Scientist: The target is a bacterial EthD domain-containing protein: MIHQFILAAPKPGMTAQEFQDYWVDVHAVKYAAKIPQIRKYLVDTRVETGADFGTPALPHQGIAEIWLADGEEQLASLQTEEFLQGARLDEPNWAAFWQTIVVDTTAYEVIPGPALAKGQDWVKLTVLMKRRPGLGLEEYRKRTLGGYASVVGATPGLRRYLHAHTVDGAYVFGEAGFDSVEQLWFDDVEALKEALRSPYFTGQVAAARDEVADPKYVFSLAVKENWIIGPEAR

The starting nanobody, numbered sequentially, is: QVQLVETGGGLVQPGGSLRLSCTASGFISNINYVTWYRQAPGKQRELVAVISINYGTTNYTDSVRGRFTISRDNTKNMVYLQMNSLKPEDTAVYYCNVNFSPSWGQGTQVTVSS

Modelled complex:
């Protein structure tokens, strides 16, 4: 199954709250969810924690996660009336579409974890990463699921951990914008802030990341999940 | 941002062939989809062909299926539209587009005439 990440920023003149409300309450349900090939659909809304890393900070205020069966269904979704006359035409009404980042991935569950308890205000850290200059893509992929993942997986308070590699096709022009997307789940905003400020995360995790990733191209967004289709696939 | 330039248009006889090129410049790592559209005089712009860069999958509008082929060249940052068995109704300005952007270039004129 394809797992696509779509980072979007508010159009000029729209507040972060107005953008997030429109995406979750209007765009997602009225337009994007109508696209028949989408199996699962999640809109992550950014929360301000003061603990995000990456410079300069990304302007994006949310992430769509879309699951599609395969490349043929993905292409078919873009030729539907629901996309061409719906979701596509609505995009300029809320998004700075020229800033949109799309990453198609193969996802790997590092820590599958049980479902977080119902009623918890859980929060997820999404991290975009690009391999360090001089490190080959195959070696990066091996290390990010090996020693790197083991170090990150020991982060205090971490409940679930997913690491997703950018698909091979994204390199057709020789380079991709990012080589992976990873997601770390915590019980709430305070648990996330405590983890990210911990000596372990600022020391051991940061050092492990510096060995595989280019620090100029590492960015984080703390988000809350808003399921549109799911979490069970349709 | 990615800038695309269409080339390869021209005048051709019915049954002839043309190859259109879409050349990418700028930041190319954000190109996920490339489409060819066409607009005939007095008509709306219509989708002709699409390629998913990440998966290499393609699709076509029915009127060109089997005659037109969209392809990519990984070594040259190019996407092509090979147009065979051209008909007078294929006469249009052809545009390439990235990621279904609302922005359009100048296009390239294709004229199929005796």
């Amino acid at each position: 199954m394809i797992h696509q990440f779509i980072l979007a920023a508010p159009k000029p003149g729209m507040t972060a709250q107005e953008f997030q409300d429109y995406w979750v309450d209007v765009h997602a349900v009225k337009y994007a969810a109508k696209i028949p090939q989408i199996r699962k659909y999640l809109v992550d809304t950014r929360v301000e924690t003061g603990a995000d890393f990456g410079t300069p900070a990304l302007p994006h205020q949310g992430i769509a996660e879309i699951w599609l069966a395969d490349g043929e269904e993905q292409l078919a979704s873009l030729q539907t009336e629901e996309f061409l006359q719906g979701a596509r035409l609505d995009e300029p009404n809320w998004a700075a579409f020229w800033q949109t980042i799309v990453v198609d991935t193969t996802a790997y569950e590092v820590i599958p974890g049980p479902a977080l308890a119902k009623g918890q205000d859980w929060v997820k850290l999404t991290v975009l990463m690009k391999r360090r200059p001089g490190l080959g893509l195959e070696e990066y992929r091996k290390r990010t699921l090996g020693g790197y993942a083991s170090v990150v997986g020991a982060t205090p308070g971490l409940r679930r951990y997913l690491h997703a590699h950018t698909v091979d096709g994204a390199y057709v022009f020789g380079e991709a914008g990012f080589d992976s997307v990873e997601q770390l789940w915590f019980d709430d905003v305070e648990a996330l802030k405590e983890a990210l400020r911990s000596p372990y995360f600022t020391g051991q995790v940061a050092a492990a990341r510096d060995e595989v990733a280019d620090p100029k191209y590492v960015f984080s967004l703390a988000v809350k999940e808003n399921w549109i289709i799911g979490p069970e696939a349709r | 941002q990615v800038q695309l330039v269409e080339t390869g248009g021209g005048l051709v006889q019915p049954g002839g062939s043309l190859r259109l090129s879409c050349t990418a410049s700028g930041f190319i790592s954000n190109i996920n989809y490339v489409t060819w559209y066409r607009q005939a005089p007095g008509k709306q712009r219509e989708l002709v062909a699409v390629i998913s860069i990440n998966y290499g999958t393609t699709n076509y509008t029915d009127s060109v299926r089997g005659r037109f082929t969209i392809s990519r060249d990984n070594t040259k940052n190019m996407v092509y539209l090979q147009m065979n068995s051209l008909k007078p109704e294929d006469t249009a300005v052809y545009y390439c587009n990235v990621n279904f952007s609302p922005s359009w270039g100048q296009g390239t004129q294709v004229t199929v005439s005796s």

Colleague: All structures and binding changes here are computed by a model, not measured.

Scientist: What do Ser29Trp and Tyr33Leu in the binder's CDR1 do?

Colleague: Predicted affinity rises, and both are kept. Position 29 shifts from target Ala176 to Gly177. Leu33 gives up tyrosine's hydrogen bonds to target Gln4 and Gln74 but still meets Leu78. Compact, nonpolar packing may suit that spot, though either substitution could explain the gain.

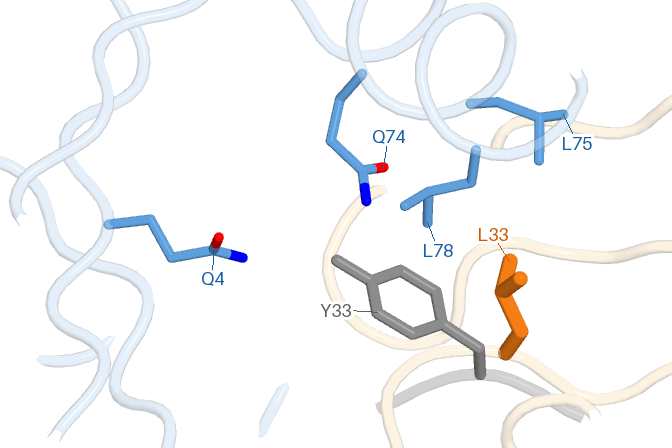
Tyr33Leu near target Gln4, Gln74 and Leu78, with the old side chain gray, the new orange and target residues blue. Here and below, any dashes link polar atoms that lie close in one sampled model; the text counts only contacts that most of the models share.

Scientist: Building on that, how about Val50Ile in CDR2 and Phe100Gly in CDR3?

Colleague: Computed binding goes down. Ile50 touches target Leu75 just as valine does, but glycine loses the ring's contacts with target Phe83, Leu84 and Arg88, the likelier cost.

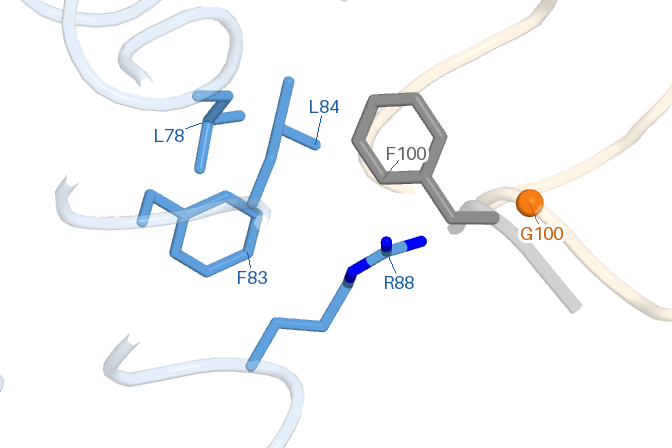
Phe100Gly beside target Phe83, Leu84 and Arg88.

Scientist: And Ser52Lys with Asn54Ser, both in CDR2?

Colleague: The calculation disfavors them. Lys52 trades a hydrogen bond to target Gln74 for a salt bridge with Asp104. Ser54 still bonds to that aspartate but loses target Val167 and Ala170, and binder Tyr55 loses its own bond to it. The new charge pair apparently cannot compensate.

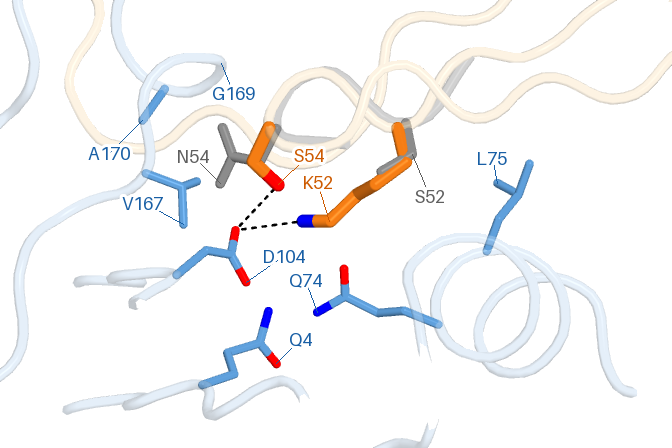
Asn54Ser and Ser52Lys among target Gln74, Asp104, Val167 and Ala170.

Scientist: What about Leu33Lys in CDR1 with Tyr55Trp in CDR2?

Colleague: Predicted affinity falls sharply. No reliable binding arrangement emerges, so the new contacts are unknown. Lysine may be unwelcome beside nonpolar target Leu78, and tryptophan may disturb tyrosine's fit against target Ile2, Gly71, Gln74 and Asp104.

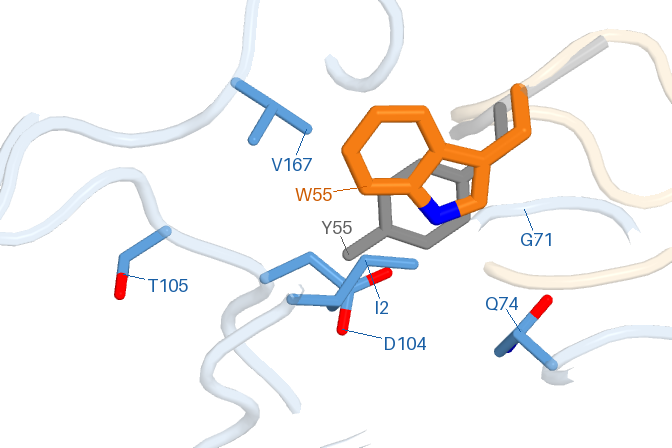
Tyr55Trp near target Ile2, Gly71, Gln74 and Asp104.

Scientist: How do Tyr55Arg and Thr58Val in CDR2 fare?

Colleague: That design is far less likely to bind, by the model, which cannot place it with confidence. Binder Thr58 only grazes target Leu75, so losing the well-packed Tyr55 ring seems the larger problem.

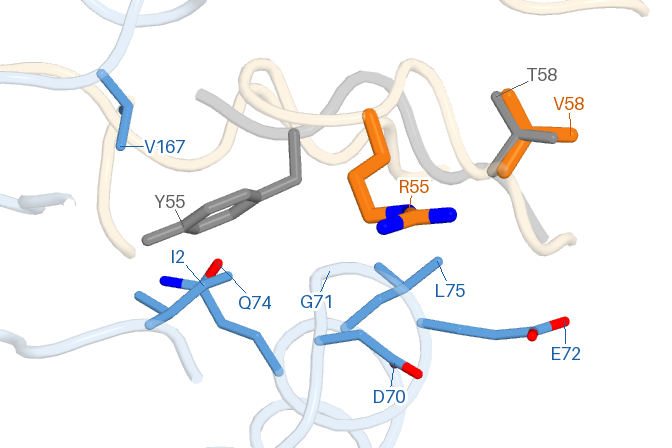
Tyr55Arg and Thr58Val with target Ile2, Gly71, Gln74 and Leu75.

Scientist: Suppose Tyr55Arg comes with Ser52Gly, in the same loop?

Colleague: It is far inferior by the score, again with no dependable placement. Glycine removes the hydroxyl that bonds to target Gln74. Both rounds share Arg55, which casts suspicion on it without isolating it.

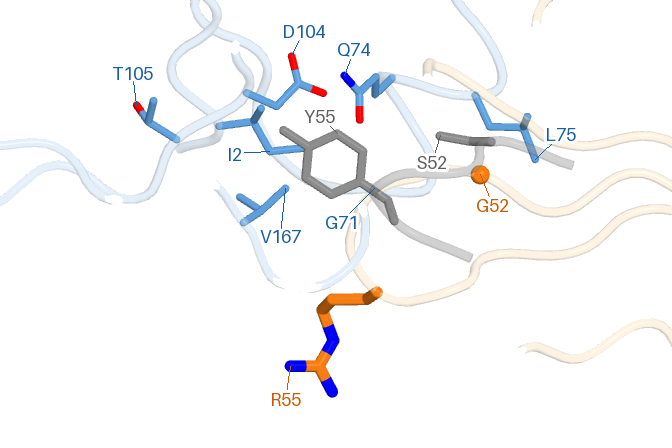
Tyr55Arg and Ser52Gly near target Gln74, Leu75 and Asp104.

Scientist: What happens when Tyr55Trp is paired with Phe100Gly?

Colleague: Computed binding drops. Trp55 retains much of tyrosine's packing and reaches target Val167, but loses the hydrogen bond to Asp104. Gly100 only brushes target Arg88. Either loss could matter. Since tryptophan can be accommodated here, Lys33 may have contributed to the earlier, steeper fall.

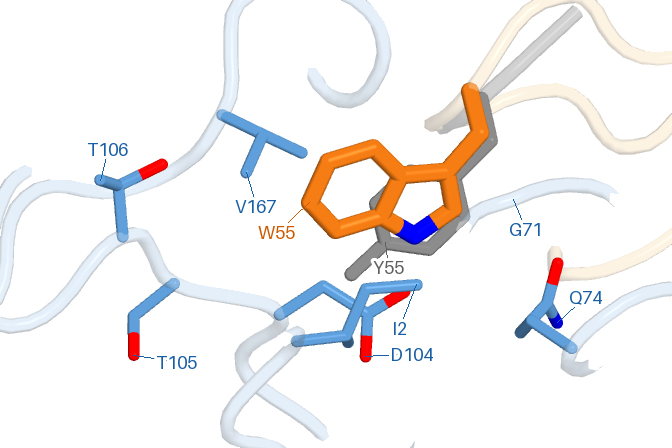
Tyr55Trp beside target Ile2, Gln74, Asp104 and Val167.

Scientist: And Ile28Ser in CDR1 with Ile53Val in CDR2?

Colleague: Predicted affinity is about unchanged, so neither is kept. Both smaller side chains lose target Phe173, while binder Phe27 gains target Ala176 and Gly177, and binder Trp29 gains target Ile101. These shifts may offset each other.

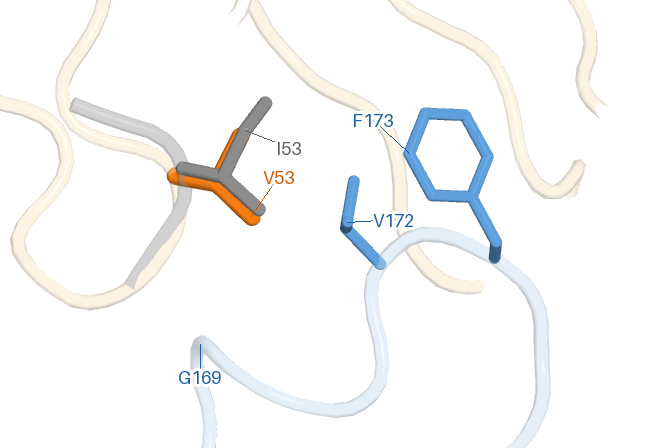
Ile53Val near target Val172 and Phe173.

Scientist: What comes of Asn54Phe in CDR2 and Phe100Trp in CDR3?

Colleague: The calculation favors them, making this the best design so far. Phe54 sacrifices hydrogen bonds but lies against target Asp104, Val167, Gly169 and Ala170. Trp100 stays on target Phe83 and Leu84 and bonds to the Leu78 backbone, as an indole can and a phenyl ring cannot. Their separate shares are unknown.

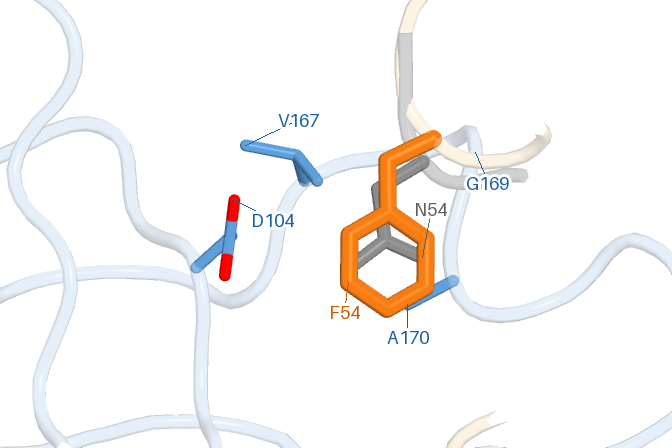
Asn54Phe among target Asp104, Val167, Gly169 and Ala170.

Scientist: From there, what about Ile53Val and Asn59Val in CDR2?

Colleague: Computed binding goes down steeply. Val53 loses target Phe173, and Val59 replaces a hydrogen bond to target Gln79 with packing against it and Leu75. Ile53Val appears in an earlier neutral pair, so I suspect position 59, although the background differs.

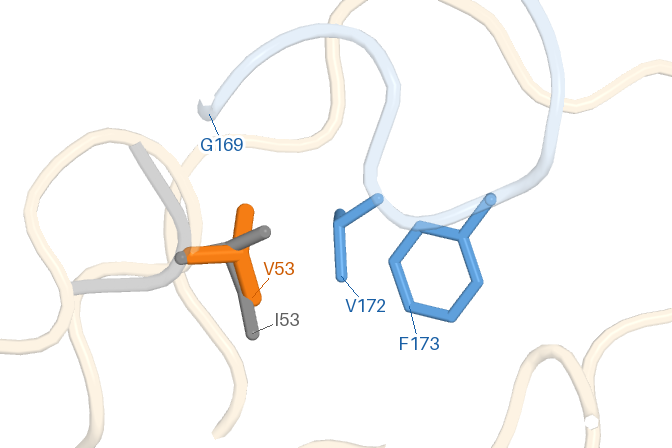
Ile53Val beside target Gly169, Val172 and Phe173.

Scientist: And Ile53Val with nearby Ile51Gln?

Colleague: That pair is inferior by the score. Val53 holds both target Val172 and Phe173 this time, and Gln51 scarcely reaches the target, where isoleucine has no lasting contact. Binder Asn59 loses its bond to target Gln79, perhaps because replacing a hydrophobic residue unsettles the loop.

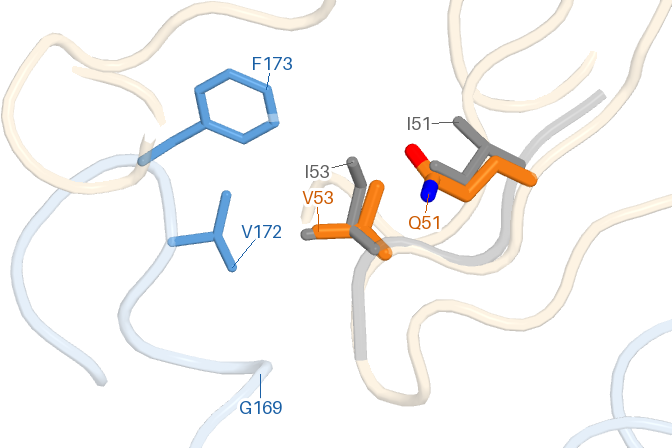
Ile53Val and Ile51Gln, with target Val172 and Phe173.

Scientist: How about Asn32Val in CDR1, plus Asn99Ile and Ser101Arg in CDR3?

Colleague: This design is more likely to bind, by the model, and all three carry forward. None of the old residues consistently touches the target. Now Val32 meets target Val102, and Ile99 sits against target Leu78, Phe83 and Arg88, while Arg101 stays unengaged. Added hydrophobic packing plausibly explains the gain.

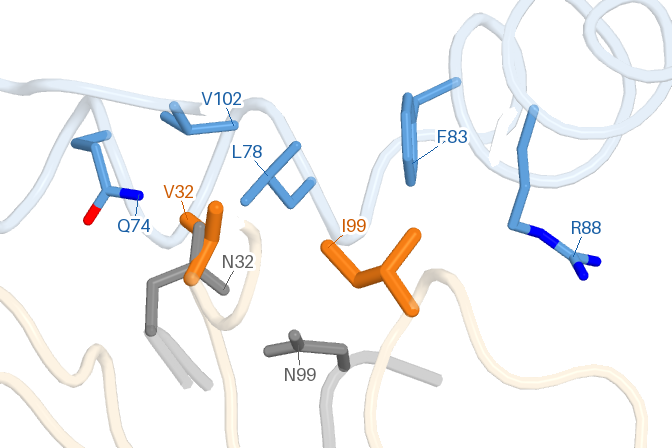
Asn32Val and Asn99Ile near target Leu78, Phe83, Arg88 and Val102.

Scientist: What do Ile53Met and Phe54Glu do in CDR2?

Colleague: Predicted affinity plunges, and the model finds no trustworthy complex. Glutamate would bring negative charge near target Asp104, and methionine may fit target Val172 and Phe173 less well than isoleucine, but both ideas are inferences.

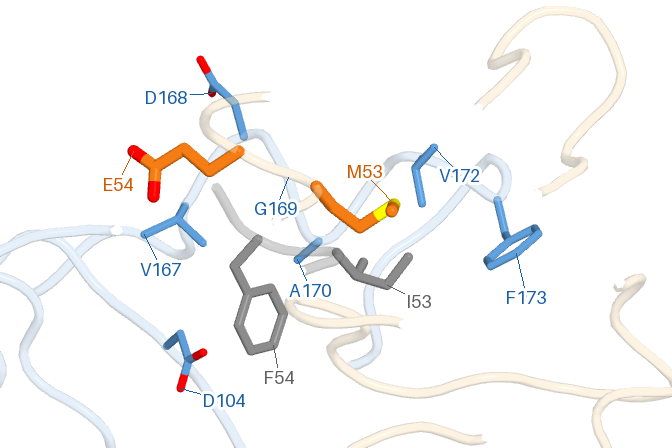
Phe54Glu and Ile53Met with target Asp104, Val172 and Phe173.

Scientist: And Phe54Asn in CDR2 with Pro102Tyr in CDR3?

Colleague: Computed binding goes up, and both join the best design so far. Asn54 recovers its hydrogen bond to target Asp104. Where proline only skims target Phe97, Tyr102 rests against target Arg88, Pro92 and Phe97 and bonds to the Arg88 backbone, which binder Arg101 now engages too. Both directions of the position 54 swap occur in favored pairs, so its preference remains unsettled.

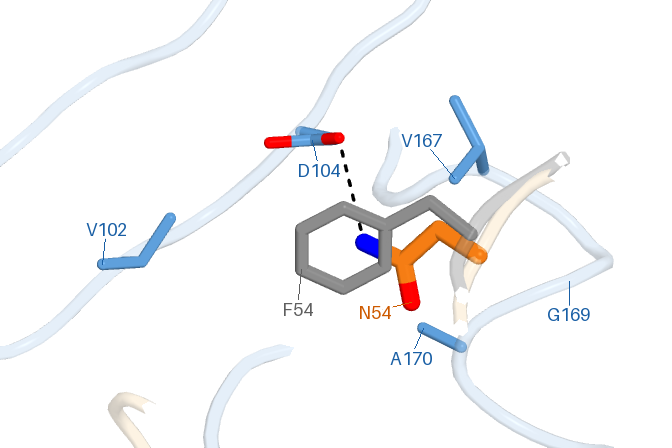
Phe54Asn beside target Asp104, Val167 and Ala170.

Scientist: What about Val50Leu in CDR2, with Arg101Lys and Tyr102His in CDR3?

Colleague: They are strongly disfavored by the calculation. Leu50 adds contact with target Gln79, and Lys101 preserves the backbone bond. His102 keeps tyrosine's packing partners but bonds to target Glu91 instead of the Arg88 backbone. Binder Asn30, Leu33 and Ile99 also lose contacts, yet these modest changes do not clearly explain so large a drop.

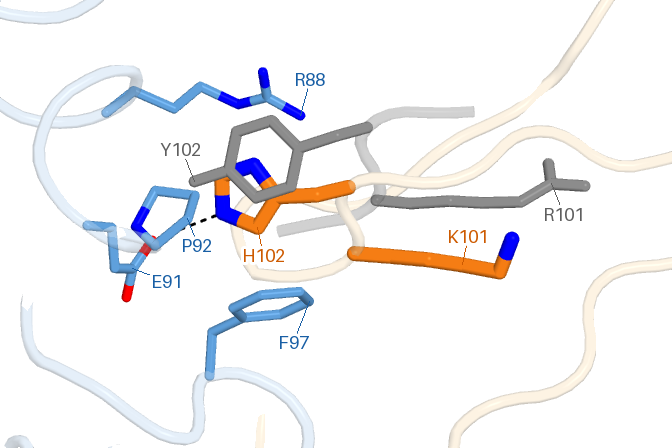
Tyr102His and Arg101Lys near target Arg88, Glu91, Pro92 and Phe97.

Scientist: How do Val32Asn and Leu33Tyr in CDR1 fare with Ile99Tyr in CDR3?

Colleague: Predicted affinity falls a long way. Asn32 still meets target Val102, but offers a polar group to a nonpolar one. Tyr33 loses target Leu75, and Tyr99 loses target Arg88 despite gaining a bond to the Leu78 backbone. Two bulky rings around that leucine may crowd the interface.

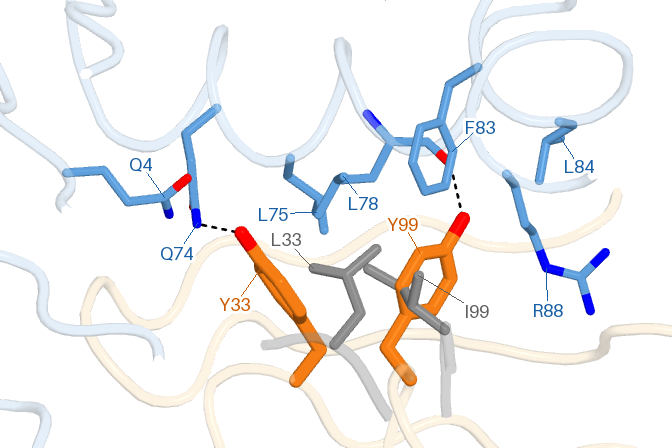
Ile99Tyr and Leu33Tyr among target Leu75, Leu78, Phe83 and Arg88.

Scientist: And Leu33Tyr with Thr57Asp in CDR2?

Colleague: By the model, this is less likely to bind. Tyr33 again loses target Leu75. Asp57 forfeits threonine's hydrogen bond to the target Gly71 backbone and sits near target Glu72, where like charges probably repel.

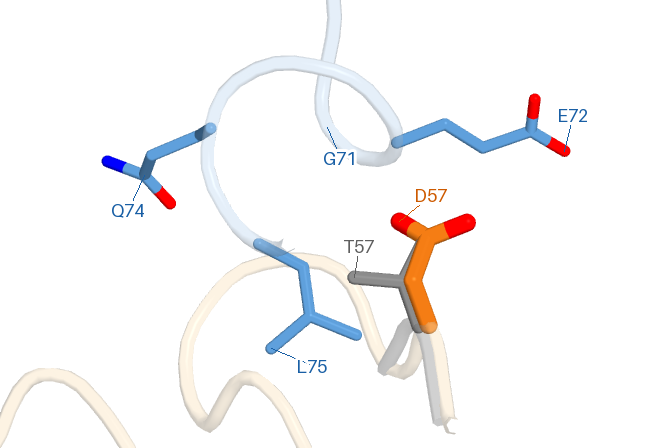
Thr57Asp beside target Gly71, Glu72 and Leu75.

Scientist: Which design is best overall?

Colleague: The one carrying Ser29Trp, Asn32Val, Tyr33Leu, Asn99Ile, Phe100Trp, Ser101Arg and Pro102Tyr, with predicted affinity far above the start: QVQLVETGGGLVQPGGSLRLSCTASGFIWNIVLVTWYRQAPGKQRELVAVISINYGTTNYTDSVRGRFTISRDNTKNMVYLQMNSLKPEDTAVYYCNVIWRYSWGQGTQVTVSS

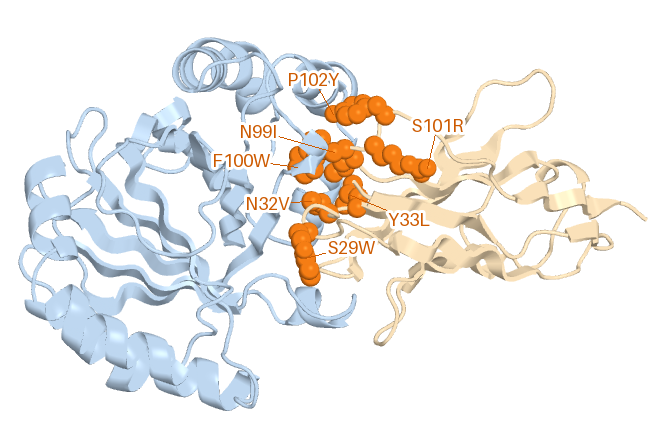
The final complex, with the target pale blue, the binder pale orange and side chains that differ from the start as orange spheres.

Scientist: So what does this target want from a binder?

Colleague: The predictions favor compact hydrophobic side chains at binder positions 32, 33 and 99, covering target Val102, Leu75, Leu78 and Phe83. They also favor aromatics: binder Trp29 against target residues 175 to 177, binder Trp100 and Tyr102 around target Phe97, and binder Tyr55 against target Ile2 and Asp104. In CDR2, small neutral residues at 52 and 57 supply hydrogen bonds to target Gln74 and Gly71, Ile53 covers target Phe173, and position 54 accepts asparagine or phenylalanine.

Designs are disfavored when they put acids near target Asp104 or Glu72, positive charge at binder 33, 52 or 55, valine at 59, glycine at 100, or tyrosine in place of Leu33 or Ile99. Because the substitutions come in groups, each single-position preference remains an inference.